Reading a binder against a Nudix hydrolase, one variant at a time

The target, a NUDIX hydrolase domain-containing protein from Sinorhizobium (possibly one domain of it): MSPDAQKVLIYATWRGSLLVFDEPDFPEIELQVPGGTIEPGESPEGAARREFFEETGLTLPDTATQFATRDFRYGKGDREICHRRHYFHVALEGEQRQT

The starting binder, an antibody Fv made of a heavy chain (VH) and a light chain (VL): VH: QVQLVQSGAEMKKPGASVKVSCKASGYTITKHNLHWVRQAPGQGLEWMGWIDRKSGNTNYAQKFQDWVTMTRDTSINTAYMELRLRSDDTAVYYCARLVFTDDIPSLADWGQGTLVTVSS VL: DIQMTQSPSFLSASVGDRVTITCRASQGIGTYLAWYQQKPGKAPKLLIYAASSLARGVPSRFGGSGSGTEFTLTISSLQPEDFATYYCQQLYQAPSTFGPGTKVEIK

Modelled complex:
């Protein structure tokens, strides 16, 4: 079954801490990692680089690796929505970044 | 085809605030981060910060932290930069659209600029 | 923060000359560098992205090169309409920073 959307999620660590942010427009939503929707014609790696820079102001290092792809399914009314998630990890060595 | 049209010039006193608008056409502002850059008369370009296309989170240069607020109204495709003015804030203020081409960012489209004059 | 410098600050050259402008970053930025042209009273215009790629509509006399910490903008045959100030910008990490500019005047 083809997914309804494809997403990237980036788990970036600095000295054992995970980089996270909130959603100011939706304050009840829990903290999130950088990520977002893969655009038409965009690779998962390209989307990860773009989303990471857009949300953190940092360039995703070439050492970042995809470690999983998982389909995430949830109900919306009487329809099932499927998002294919591409999970990336990177250790931010020598970077000066706050979580 | 992409256009960023900014509000008109402003004359203000120190301690007042100014709110510059940047209305986008040819694209939807939730598709690209928007950056703000200023230029004092006879000086170079100075990056101020950006507002995130999805979340509305902001990233400000340290110099402007506590002085600037960047917002947007997605229903009218318009971004705003509000600055609490000091006597040295006379400048032309630009909005600029972040674009990725071949996975590399650049500021591809710029507004025409808004002159803010702070008279003491 | 990444500091950007440019040299020269000012140059004067004749129509037809080859002009070279250098931009240097205080740390490695890969190819995450853009060049802008700004004419008096106008907004900056993107010339080069990714250190060496021409933006759409930019004449082929403009070229960019470099990676890491040193970058060059070249105008192979200077034209009267190239009178402007040229800025580099790193887009490698926030805060994004511009070079101080190079003003080019036609002799």
């Amino acid at each position: 079954m083809s997914p309804d959307a494809q997403k990237v999620l980036i788990y970036a660590t600095w000295r054992g801490s995970l980089l996270v942010f909130d959603e100011p427009d939706f304050p009840e939503i829990e903290l999130q990692v950088p990520g977002g929707t893969i655009e038409p014609g965009e690779s998962p790696e390209g989307a990860a680089r773009r989303e990471f820079f857009e949300e953190t102001g940092l360039t995703l290092p070439d050492t970042a690796t995809q470690f999983a792809t998982r389909d995430f399914r949830y109900g919306k009314g009487d329809r099932e929505i499927c998002h294919r998630r591409h999970y990336f990890h990177v250790a931010l060595e020598g970077e000066q970044r706050q979580t | 085809q992409v256009q960023l049209v900014q509000s008109g010039a402003e004359m203000k006193k120190p301690g007042a605030s100014v709110k510059v608008s940047c209305k986008a056409s040819g694209y939807t502002i939730t598709k690209h981060n928007l950056h703000w850059v200023r230029q004092a008369p006879g000086q170079g370009l100075e990056w101020m910060g950006w507002i995130d296309r999805k979340s509305g989170n902001t990233n400000y240069a340290q110099k402007f932290q506590d002085w600037v607020t960047m917002t947007r109204d997605t229903s009218i495709n318009t971004a705003y930069m509000e600055l609490r003015l000091r006597s040295d804030d006379t400048a032309v203020y630009y909005c600029a659209r972040l674009v990725f081409t071949d996975d590399i960012p650049s500021l591809a489209d710029w507004g025409q600029g808004t002159l803010v004059t702070v008279s003491s | 923060d990444i500091q950007m410098t440019q040299s020269p600050s000012f140059l004067s050259a004749s129509v037809g000359d080859r002009v070279t402008i250098t931009c240097r970053a205080s740390q490695g930025i890969g190819t995450y560098l853009a060049w802008y042209q700004q004419k008096p009273g106008k907004a900056p215009k993107l010339l080069i992205y990714a250190a060496s790629s021409l933006a759409r509509g930019v004449p082929s006399r403009f070229g960019g090169s470099g990676s890491g910490t040193e970058f060059t903008l070249t105008i192979s045959s200077l034209q009267p309409e190239d009178f402007a100030t040229y800025y580099c910008q790193q887009l490698y990490q926030a805060p994004s920073t511009f070079g101080p500019g190079t003003k080019v005047e036609i002799k």

Everything said here about structure or effect is a plausible but untested prediction from a computer model. Residues are counted straight along each chain as shown, not by an antibody numbering scheme.

The site centers on a target helix carrying Gly46, Arg49, Arg50, Glu51, Phe53, Glu54, Glu55 and Thr56. Around it lie the strand residues Gly35 and Gly36, and loops with Phe21, Glu23, Gln32, Val33, Pro34, Gly57, Leu58 and Thr59. So a binder meets many acids, two arginines and some greasy surface. The model cannot yet place the starting binder reliably. Each variant below is built on the working design, the best so far.

What happens if, in the second VH loop (H2), arginine 53 to serine is the only edit?
Prediction: this variant is predicted to impair binding, so arginine stays. Serine is shorter and uncharged, but neither version has a dependable pose, so the contacts cannot explain the result.

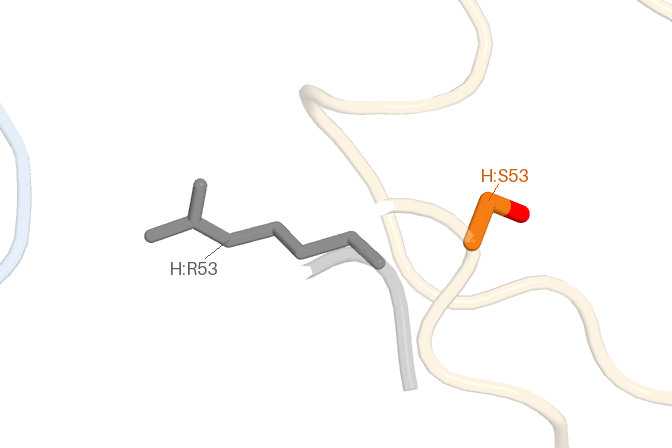
VH arginine 53 to serine, with the old side chain gray and the new one orange; no target residue is close enough to be drawn. Each close-up shows one of several predicted models, with close polar atoms joined by dashes; the description keeps to bonds found in a majority of the models.

Now four edits at once: VH asparagine 59 to tyrosine in H2, leucine 98 to isoleucine and aspartate 103 to serine in the third loop (H3), and VL alanine 94 to glutamate in L3. Do they help?
Prediction: together they are predicted to bind worse, and none is kept. Again there is no trustworthy pose before or after, so no contact can be blamed, nor any single edit.

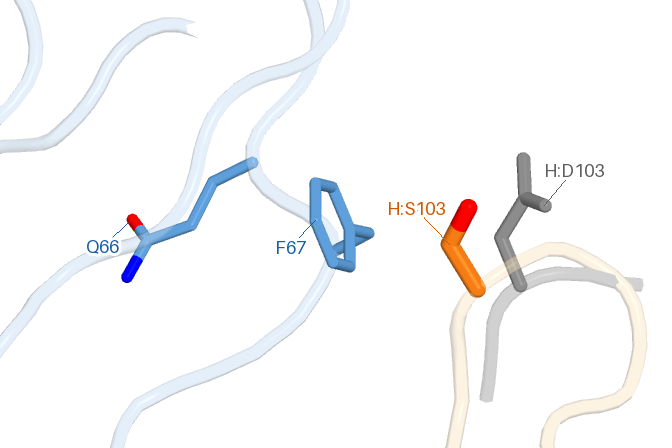
VH aspartate 103 to serine, with target residues Gln66 and Phe67.

What if VH serine 55 to arginine, in H2, is joined by VL alanine 94 to lysine, in L3?
Prediction: the pair is predicted to improve binding and enters the working design. A pose now emerges. VH Arg55 forms salt bridges with target Glu23 and Glu55 and a hydrogen bond to Gln32. VL Lys94 packs against Thr56, Gly57 and Gln98, and its backbone bonds with that of Gly57. Arginine's positive charge probably suits this acidic patch, though the two edits are not separated.

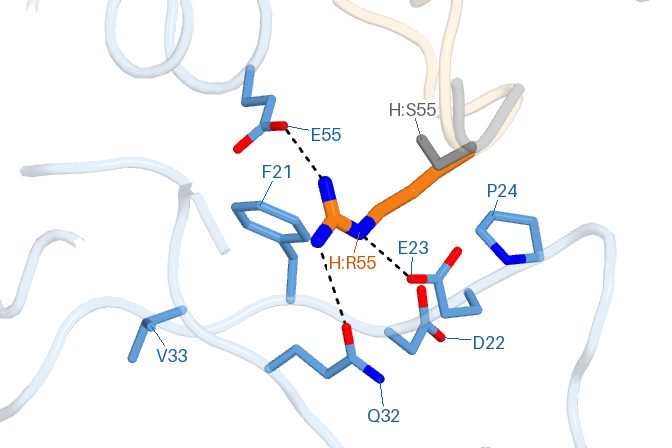
VH serine 55 to arginine, near target residues Glu23, Gln32 and Glu55.

Could VH asparagine 33 to lysine, in H1, and asparagine 57 to isoleucine, in H2, do better still?
Prediction: they are predicted to be severely damaging, and both are dropped. In the working design, the Asn33 side chain hydrogen-bonds to the backbone of target Glu54 and rests against that residue, while Asn57 only grazes Pro24. The variant has no reliable pose, so the contacts cannot say which edit does the harm.

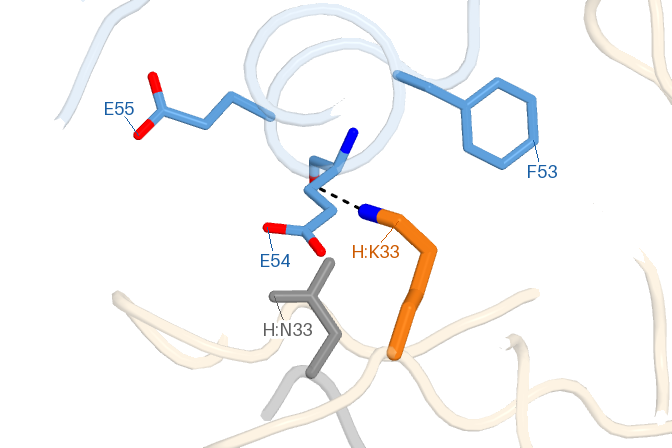
VH asparagine 33 to lysine, with target residues Phe53, Glu54 and Glu55.

Consider VH aspartate 103 to glycine, in H3, with VL glutamine 93 to asparagine, in L3. Better or worse?
Prediction: this variant is predicted to strengthen binding, and both edits are carried forward. Asp103 lay near target Glu42, which has the same charge, and against Gly46; glycine makes no lasting contact. VL Gln93 had only light contact with Phe53, Gly57 and Glu95, whereas Asn93 packs on Leu58 and its side chain bonds to the backbone of Thr59. Relief from repulsion may contribute, but so may the new asparagine contacts.

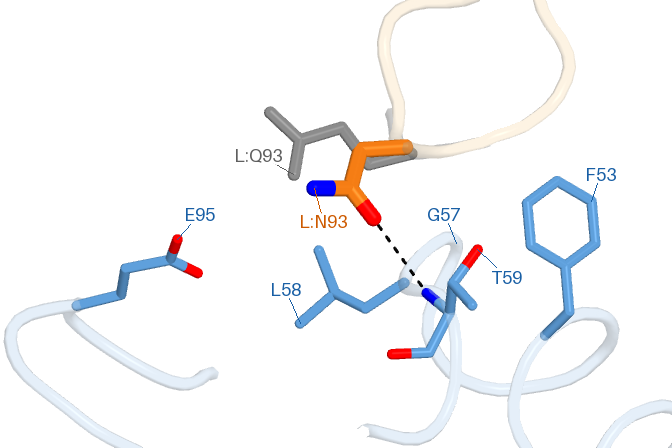
VL glutamine 93 to asparagine, with target residues Gly57, Leu58 and Thr59.

What follows from VH asparagine 33 to threonine and phenylalanine 100 to tryptophan, plus VL tyrosine 92 to lysine and lysine 94 to glutamine?
Prediction: the set is predicted to diminish binding greatly, and the working design stands. Before the edits, VH Asn33 holds Glu54, VH Phe100 packs on Arg50, Phe53 and Glu54, VL Tyr92 packs on Thr59 and bonds to it through its own backbone, and VL Lys94 meets Gly57. Afterwards no pose can be trusted, and the blame cannot be divided.

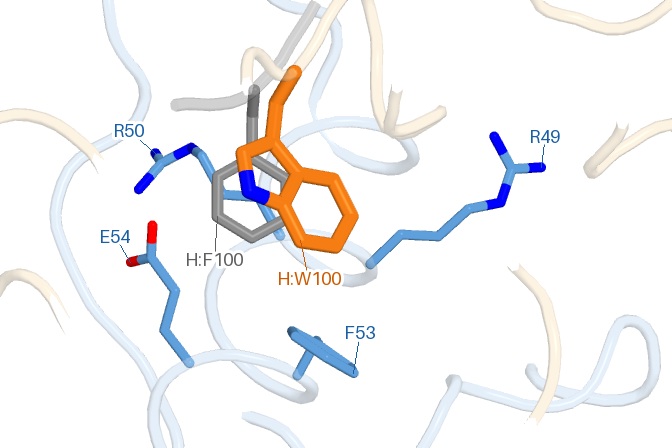
VH phenylalanine 100 to tryptophan, with target residues Arg50, Phe53 and Glu54.

Can grease and a ring replace charge in H2, with VH arginine 55 to leucine and asparagine 57 to tyrosine?
Prediction: the variant is predicted to weaken binding, and neither edit is kept. Leu55 still touches Glu23 but loses the salt bridges to Glu23 and Glu55 and the packing on Phe21. Tyr57 gains packing on Phe21, Asp22 and Pro24, with hydrogen bonds to Asp22 and to the backbone of Asp22 and Glu23. The lost charge pairing may outweigh those gains.

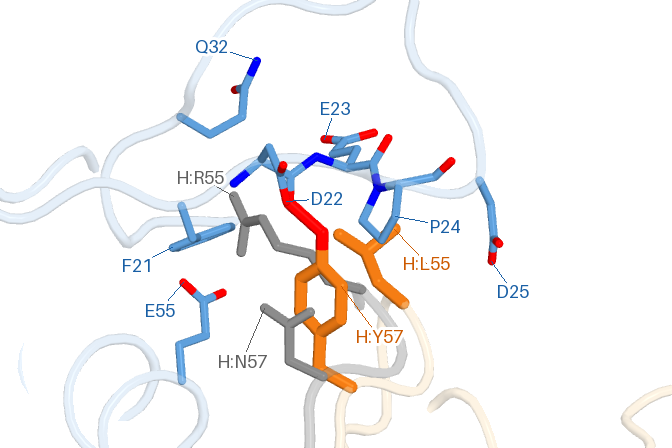
VH arginine 55 to leucine and asparagine 57 to tyrosine, with target residues Phe21, Asp22, Glu23 and Glu55.

What becomes of VH aspartate 52 to glycine and lysine 54 to asparagine in H2, with leucine 98 to phenylalanine and proline 105 to alanine in H3?
Prediction: together they are predicted to be highly damaging, and all four are set aside. Lys54 had salt bridges to target Glu51 and Glu55 and a side-chain bond to the backbone of Gly35. Leu98 and Pro105 both packed on Phe53, while Asp52 lightly met Glu54 and Glu55. Uncharged asparagine cannot make lysine's salt bridges, a likely part of the loss, but the pose is unreliable and the edits are entangled.

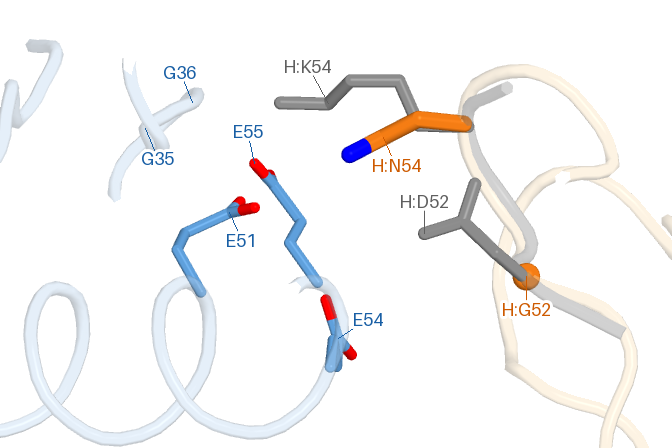
VH lysine 54 to asparagine and aspartate 52 to glycine, with target residues Gly35, Glu51 and Glu55.

Does the ring matter in the first VL loop (L1)? Try tyrosine 32 to leucine alone.
Prediction: the edit is predicted to be tolerated, with binding about unchanged, so tyrosine remains. Both side chains pack on target Thr59, which suggests that this contact does not need an aromatic ring.

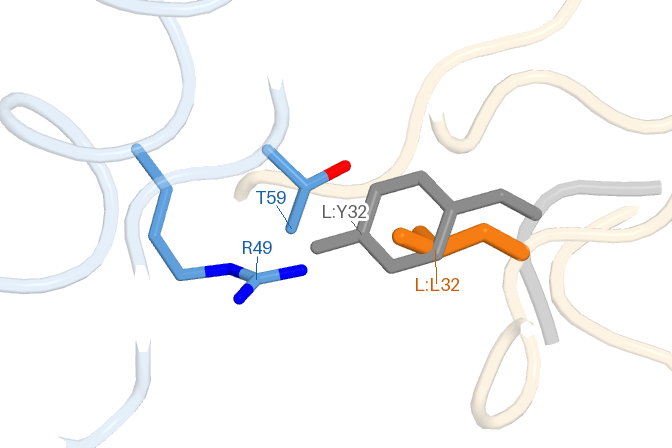
VL tyrosine 32 to leucine, with target residues Arg49 and Thr59.

And VH phenylalanine 100 to tryptophan, now by itself?
Prediction: it is predicted to leave binding much as it was, and phenylalanine stays. Trp100 keeps the packing on Arg50, Phe53 and Glu54 and adds a hydrogen bond to Glu54. Elsewhere, Arg53 no longer packs on Glu54, Lys54 loses its salt bridge with Glu51, and Leu98 leaves Phe53. Gain and loss may roughly cancel.

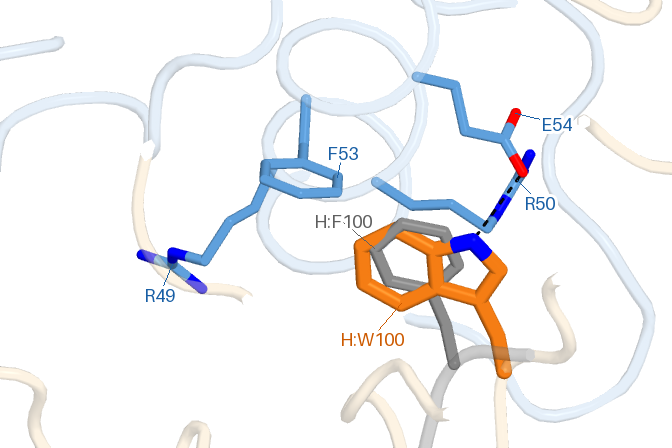
VH phenylalanine 100 to tryptophan as a single edit, with target residues Arg50, Phe53 and Glu54.

How does the complex respond to VH asparagine 33 to phenylalanine, arginine 55 to tyrosine and glycine 56 to valine, with VL asparagine 93 to threonine?
Prediction: the variant is predicted to bind about equally well, and the working design is unchanged. The pose shifts. Phe33 packs on Phe53 and Glu54, and Tyr55 bonds to Glu23 and packs on Pro24, but the arginine salt bridges vanish. Val56 and Thr93 find no stable partner. VH Asp102 gains Ser43 and Arg49, while Arg53 loses Glu51, Lys54 loses Gly35 and Trp50 loses Gly57. With so much moving, no one contact explains the balance.

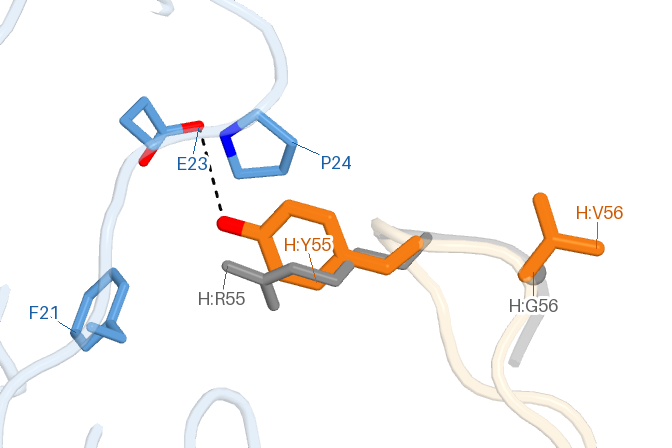
VH arginine 55 to tyrosine and glycine 56 to valine, with target residues Phe21, Glu23 and Pro24.

Suppose H2 takes two rings, through VH aspartate 52 to tyrosine and arginine 55 to phenylalanine?
Prediction: no real change in binding is predicted, and neither edit is adopted. Tyr52 packs on Glu54 and Glu55 and hydrogen-bonds to Glu55, where Asp52 made only light contact. Phe55 keeps Glu23 but loses Phe21 and both salt bridges, and Lys54 loses its own with Glu55. The new tyrosine contacts may offset the lost charge pairs.

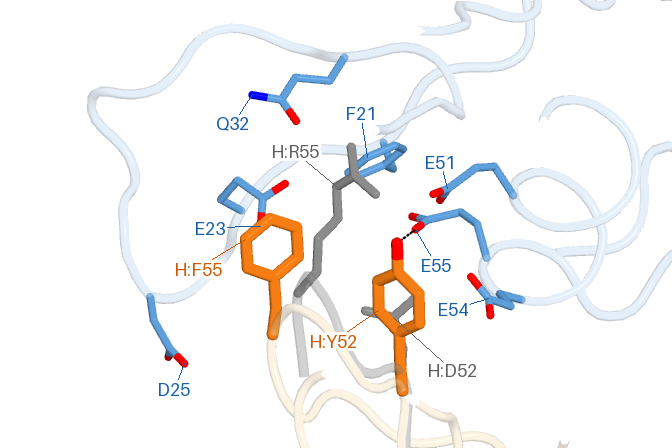
VH arginine 55 to phenylalanine and aspartate 52 to tyrosine, with target residues Glu23, Glu54 and Glu55.

What do VH arginine 53 to isoleucine, in H2, and leucine 98 to tyrosine, in H3, do together?
Prediction: they are predicted to weaken binding drastically, and both are rejected. Arg53 makes salt bridges with target Glu51 and Glu54, despite sitting near the like-charged Arg50; Leu98 packs on Phe53. Isoleucine has no charge to offer those acids, a probable cost, although the variant has no dependable pose and leucine 98 changes too.

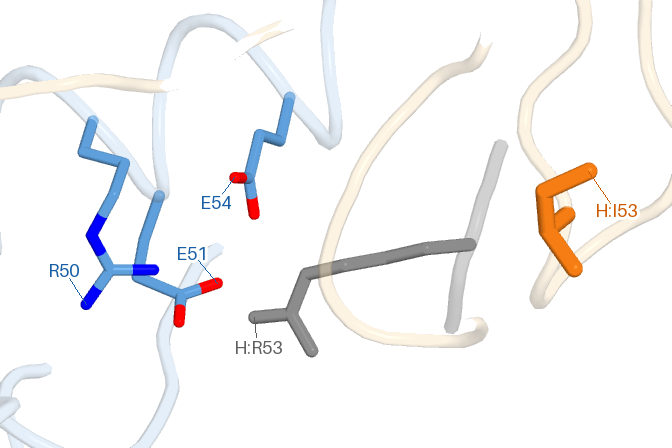
VH arginine 53 to isoleucine, with target residues Arg50, Glu51 and Glu54.

Next come VH aspartate 52 to phenylalanine, asparagine 57 to histidine and phenylalanine 100 to tyrosine, with VL asparagine 93 to glutamine. What is the verdict?
Prediction: this combination is predicted to impair binding badly, and nothing is carried over. At stake were Phe100's packing on Arg50, Phe53 and Glu54, and Asn93's hold on Leu58 and the Thr59 backbone; residues 52 and 57 touched the target only lightly. The model offers no trustworthy replacement pose, so the cause stays open.

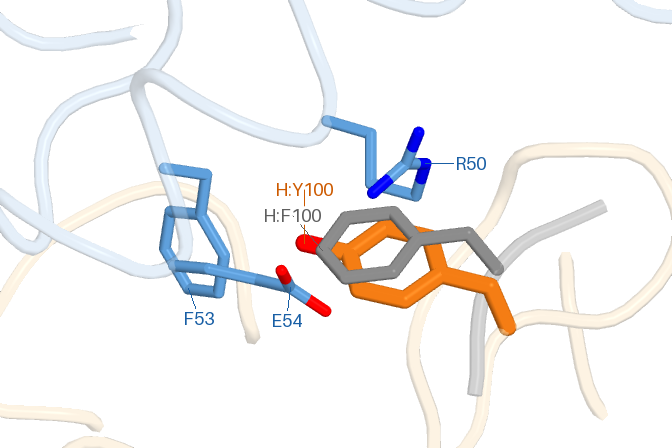
VH phenylalanine 100 to tyrosine, with target residues Arg50, Phe53 and Glu54.

Is a smaller set kinder: VH phenylalanine 100 to tyrosine with VL tyrosine 92 to glycine?
Prediction: it is predicted to be strongly damaging, and the working design holds. Tyr92 packs on target Thr59 and bonds to it through its backbone. Glycine has no side chain to supply that packing, which may matter, but the tyrosine at 100 is not tested apart from it, and the pose is again uncertain.

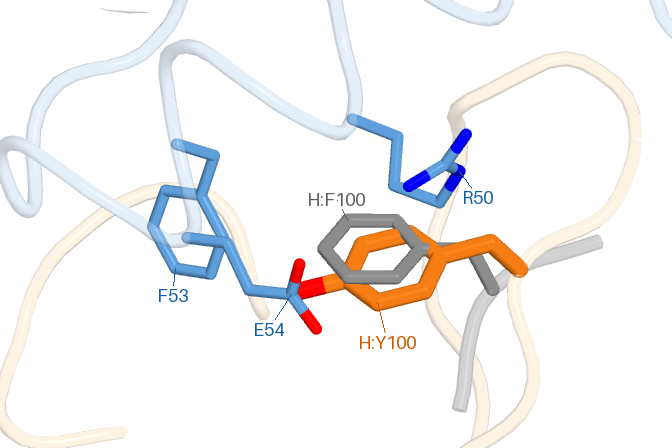
VH phenylalanine 100 to tyrosine, made alongside the VL tyrosine 92 edit, with target residues Arg50, Phe53 and Glu54.

Return to L1: what does VL tyrosine 32 to arginine do alone?
Prediction: the edit is predicted to be advantageous, and Arg32 joins the working design. It keeps the packing on target Thr59 and adds a hydrogen bond to it, even though Arg49, of like charge, is close and VL Leu91 loses its packing on Phe53. The added polar contact is a reasonable explanation.

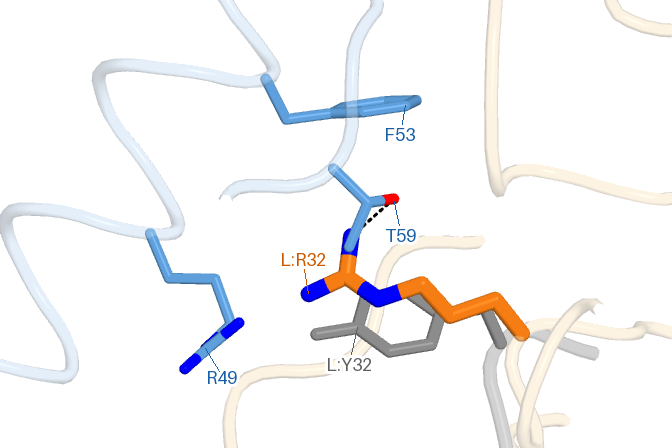
VL tyrosine 32 to arginine, with target residues Arg49, Phe53 and Thr59.

What if VH phenylalanine 100 to tryptophan is paired with glycine 103 to aspartate, both in H3?
Prediction: binding is predicted to hold steady, and neither edit is kept. Trp100 again bonds to Glu54, and Asp103 forms a salt bridge with Arg49. VH Trp50 gains a bond to the Glu54 backbone but leaves Thr56, while Arg53 loses packing on Glu54 and Leu98 on Phe53. The losses may offset the gains.

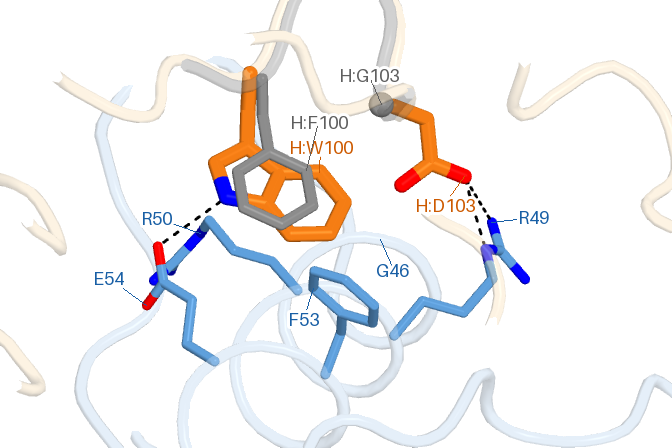
VH phenylalanine 100 to tryptophan and glycine 103 to aspartate, with target residues Arg49, Phe53 and Glu54.

Finally, how do VH aspartate 52 to asparagine, glycine 103 to aspartate and isoleucine 104 to serine fare with VL lysine 94 to serine?
Prediction: the four are predicted to boost binding, and all are carried forward. Asn52 hydrogen-bonds to the backbone of Glu54, and Asp103 packs on Arg49 and pairs with its charge. Residue 104 has no steady contact either way. Ser94 keeps the backbone bond and packing at Gly57 but leaves Thr56. Elsewhere, Trp50 gains Glu55, and Arg55 gains Phe21 and the Val33 backbone, while Arg53 stops packing on Glu54. Opposite charges at Asp103 and Arg49 probably help, but no edit is isolated.

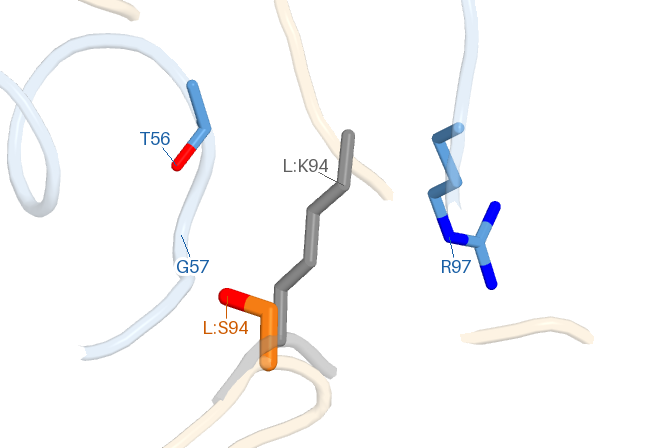
VL lysine 94 to serine, with target residues Thr56, Gly57 and Arg97.

This last variant is the overall best, predicted to bind far better than the starting design, with a modelled interface of moderate confidence. It differs from the start at VH Asn52, Arg55 and Ser104 and at VL Arg32, Asn93 and Ser94; VH 103 has returned to its original aspartate.

The final design: VH: QVQLVQSGAEMKKPGASVKVSCKASGYTITKHNLHWVRQAPGQGLEWMGWINRKRGNTNYAQKFQDWVTMTRDTSINTAYMELRLRSDDTAVYYCARLVFTDDSPSLADWGQGTLVTVSS VL: DIQMTQSPSFLSASVGDRVTITCRASQGIGTRLAWYQQKPGKAPKLLIYAASSLARGVPSRFGGSGSGTEFTLTISSLQPEDFATYYCQQLYNSPSTFGPGTKVEIK

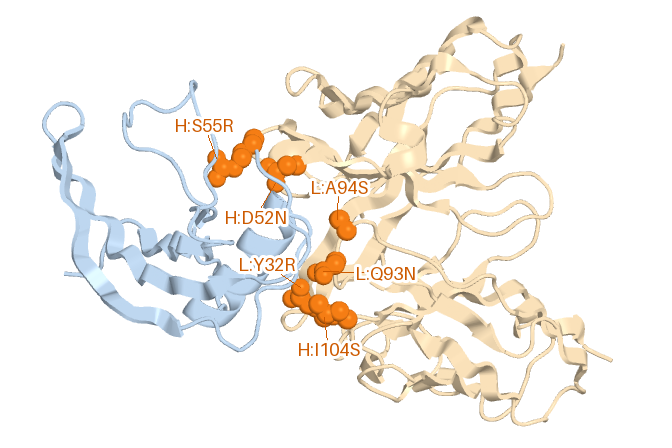
The whole final complex, with the target pale blue, the binder pale orange, and the side chains that differ from the start shown as orange spheres.

What, then, does this target want? The predictions favor positive charge in H2, facing the acids. Arg53 has the clearest support, since serine alone is predicted to be worse. Arg55 and Lys54 also pair with glutamates, but their replacements were tested only in company, and tyrosine or phenylalanine at 55 came out level in such mixtures. Small polar side chains suit VH 33 and 52, where asparagine reaches the Glu54 backbone, though this too rests on combined edits.

In H3, the predictions favor greasy Leu98 and Pro105 against Phe53, and an aromatic at 100; tryptophan there is tolerated but brings no gain. Aspartate at 103 seems useful when it meets Arg49, yet glycine accompanied an earlier improvement, so its value depends on the pose.

On VL, Arg32 is supported by a single edit. Tyr92 and Asn93 look worth keeping around Leu58 and Thr59, and a small Ser94 suffices beside Gly57. What the predictions advise against is removing H2's positive charges, or disturbing several contact residues at once.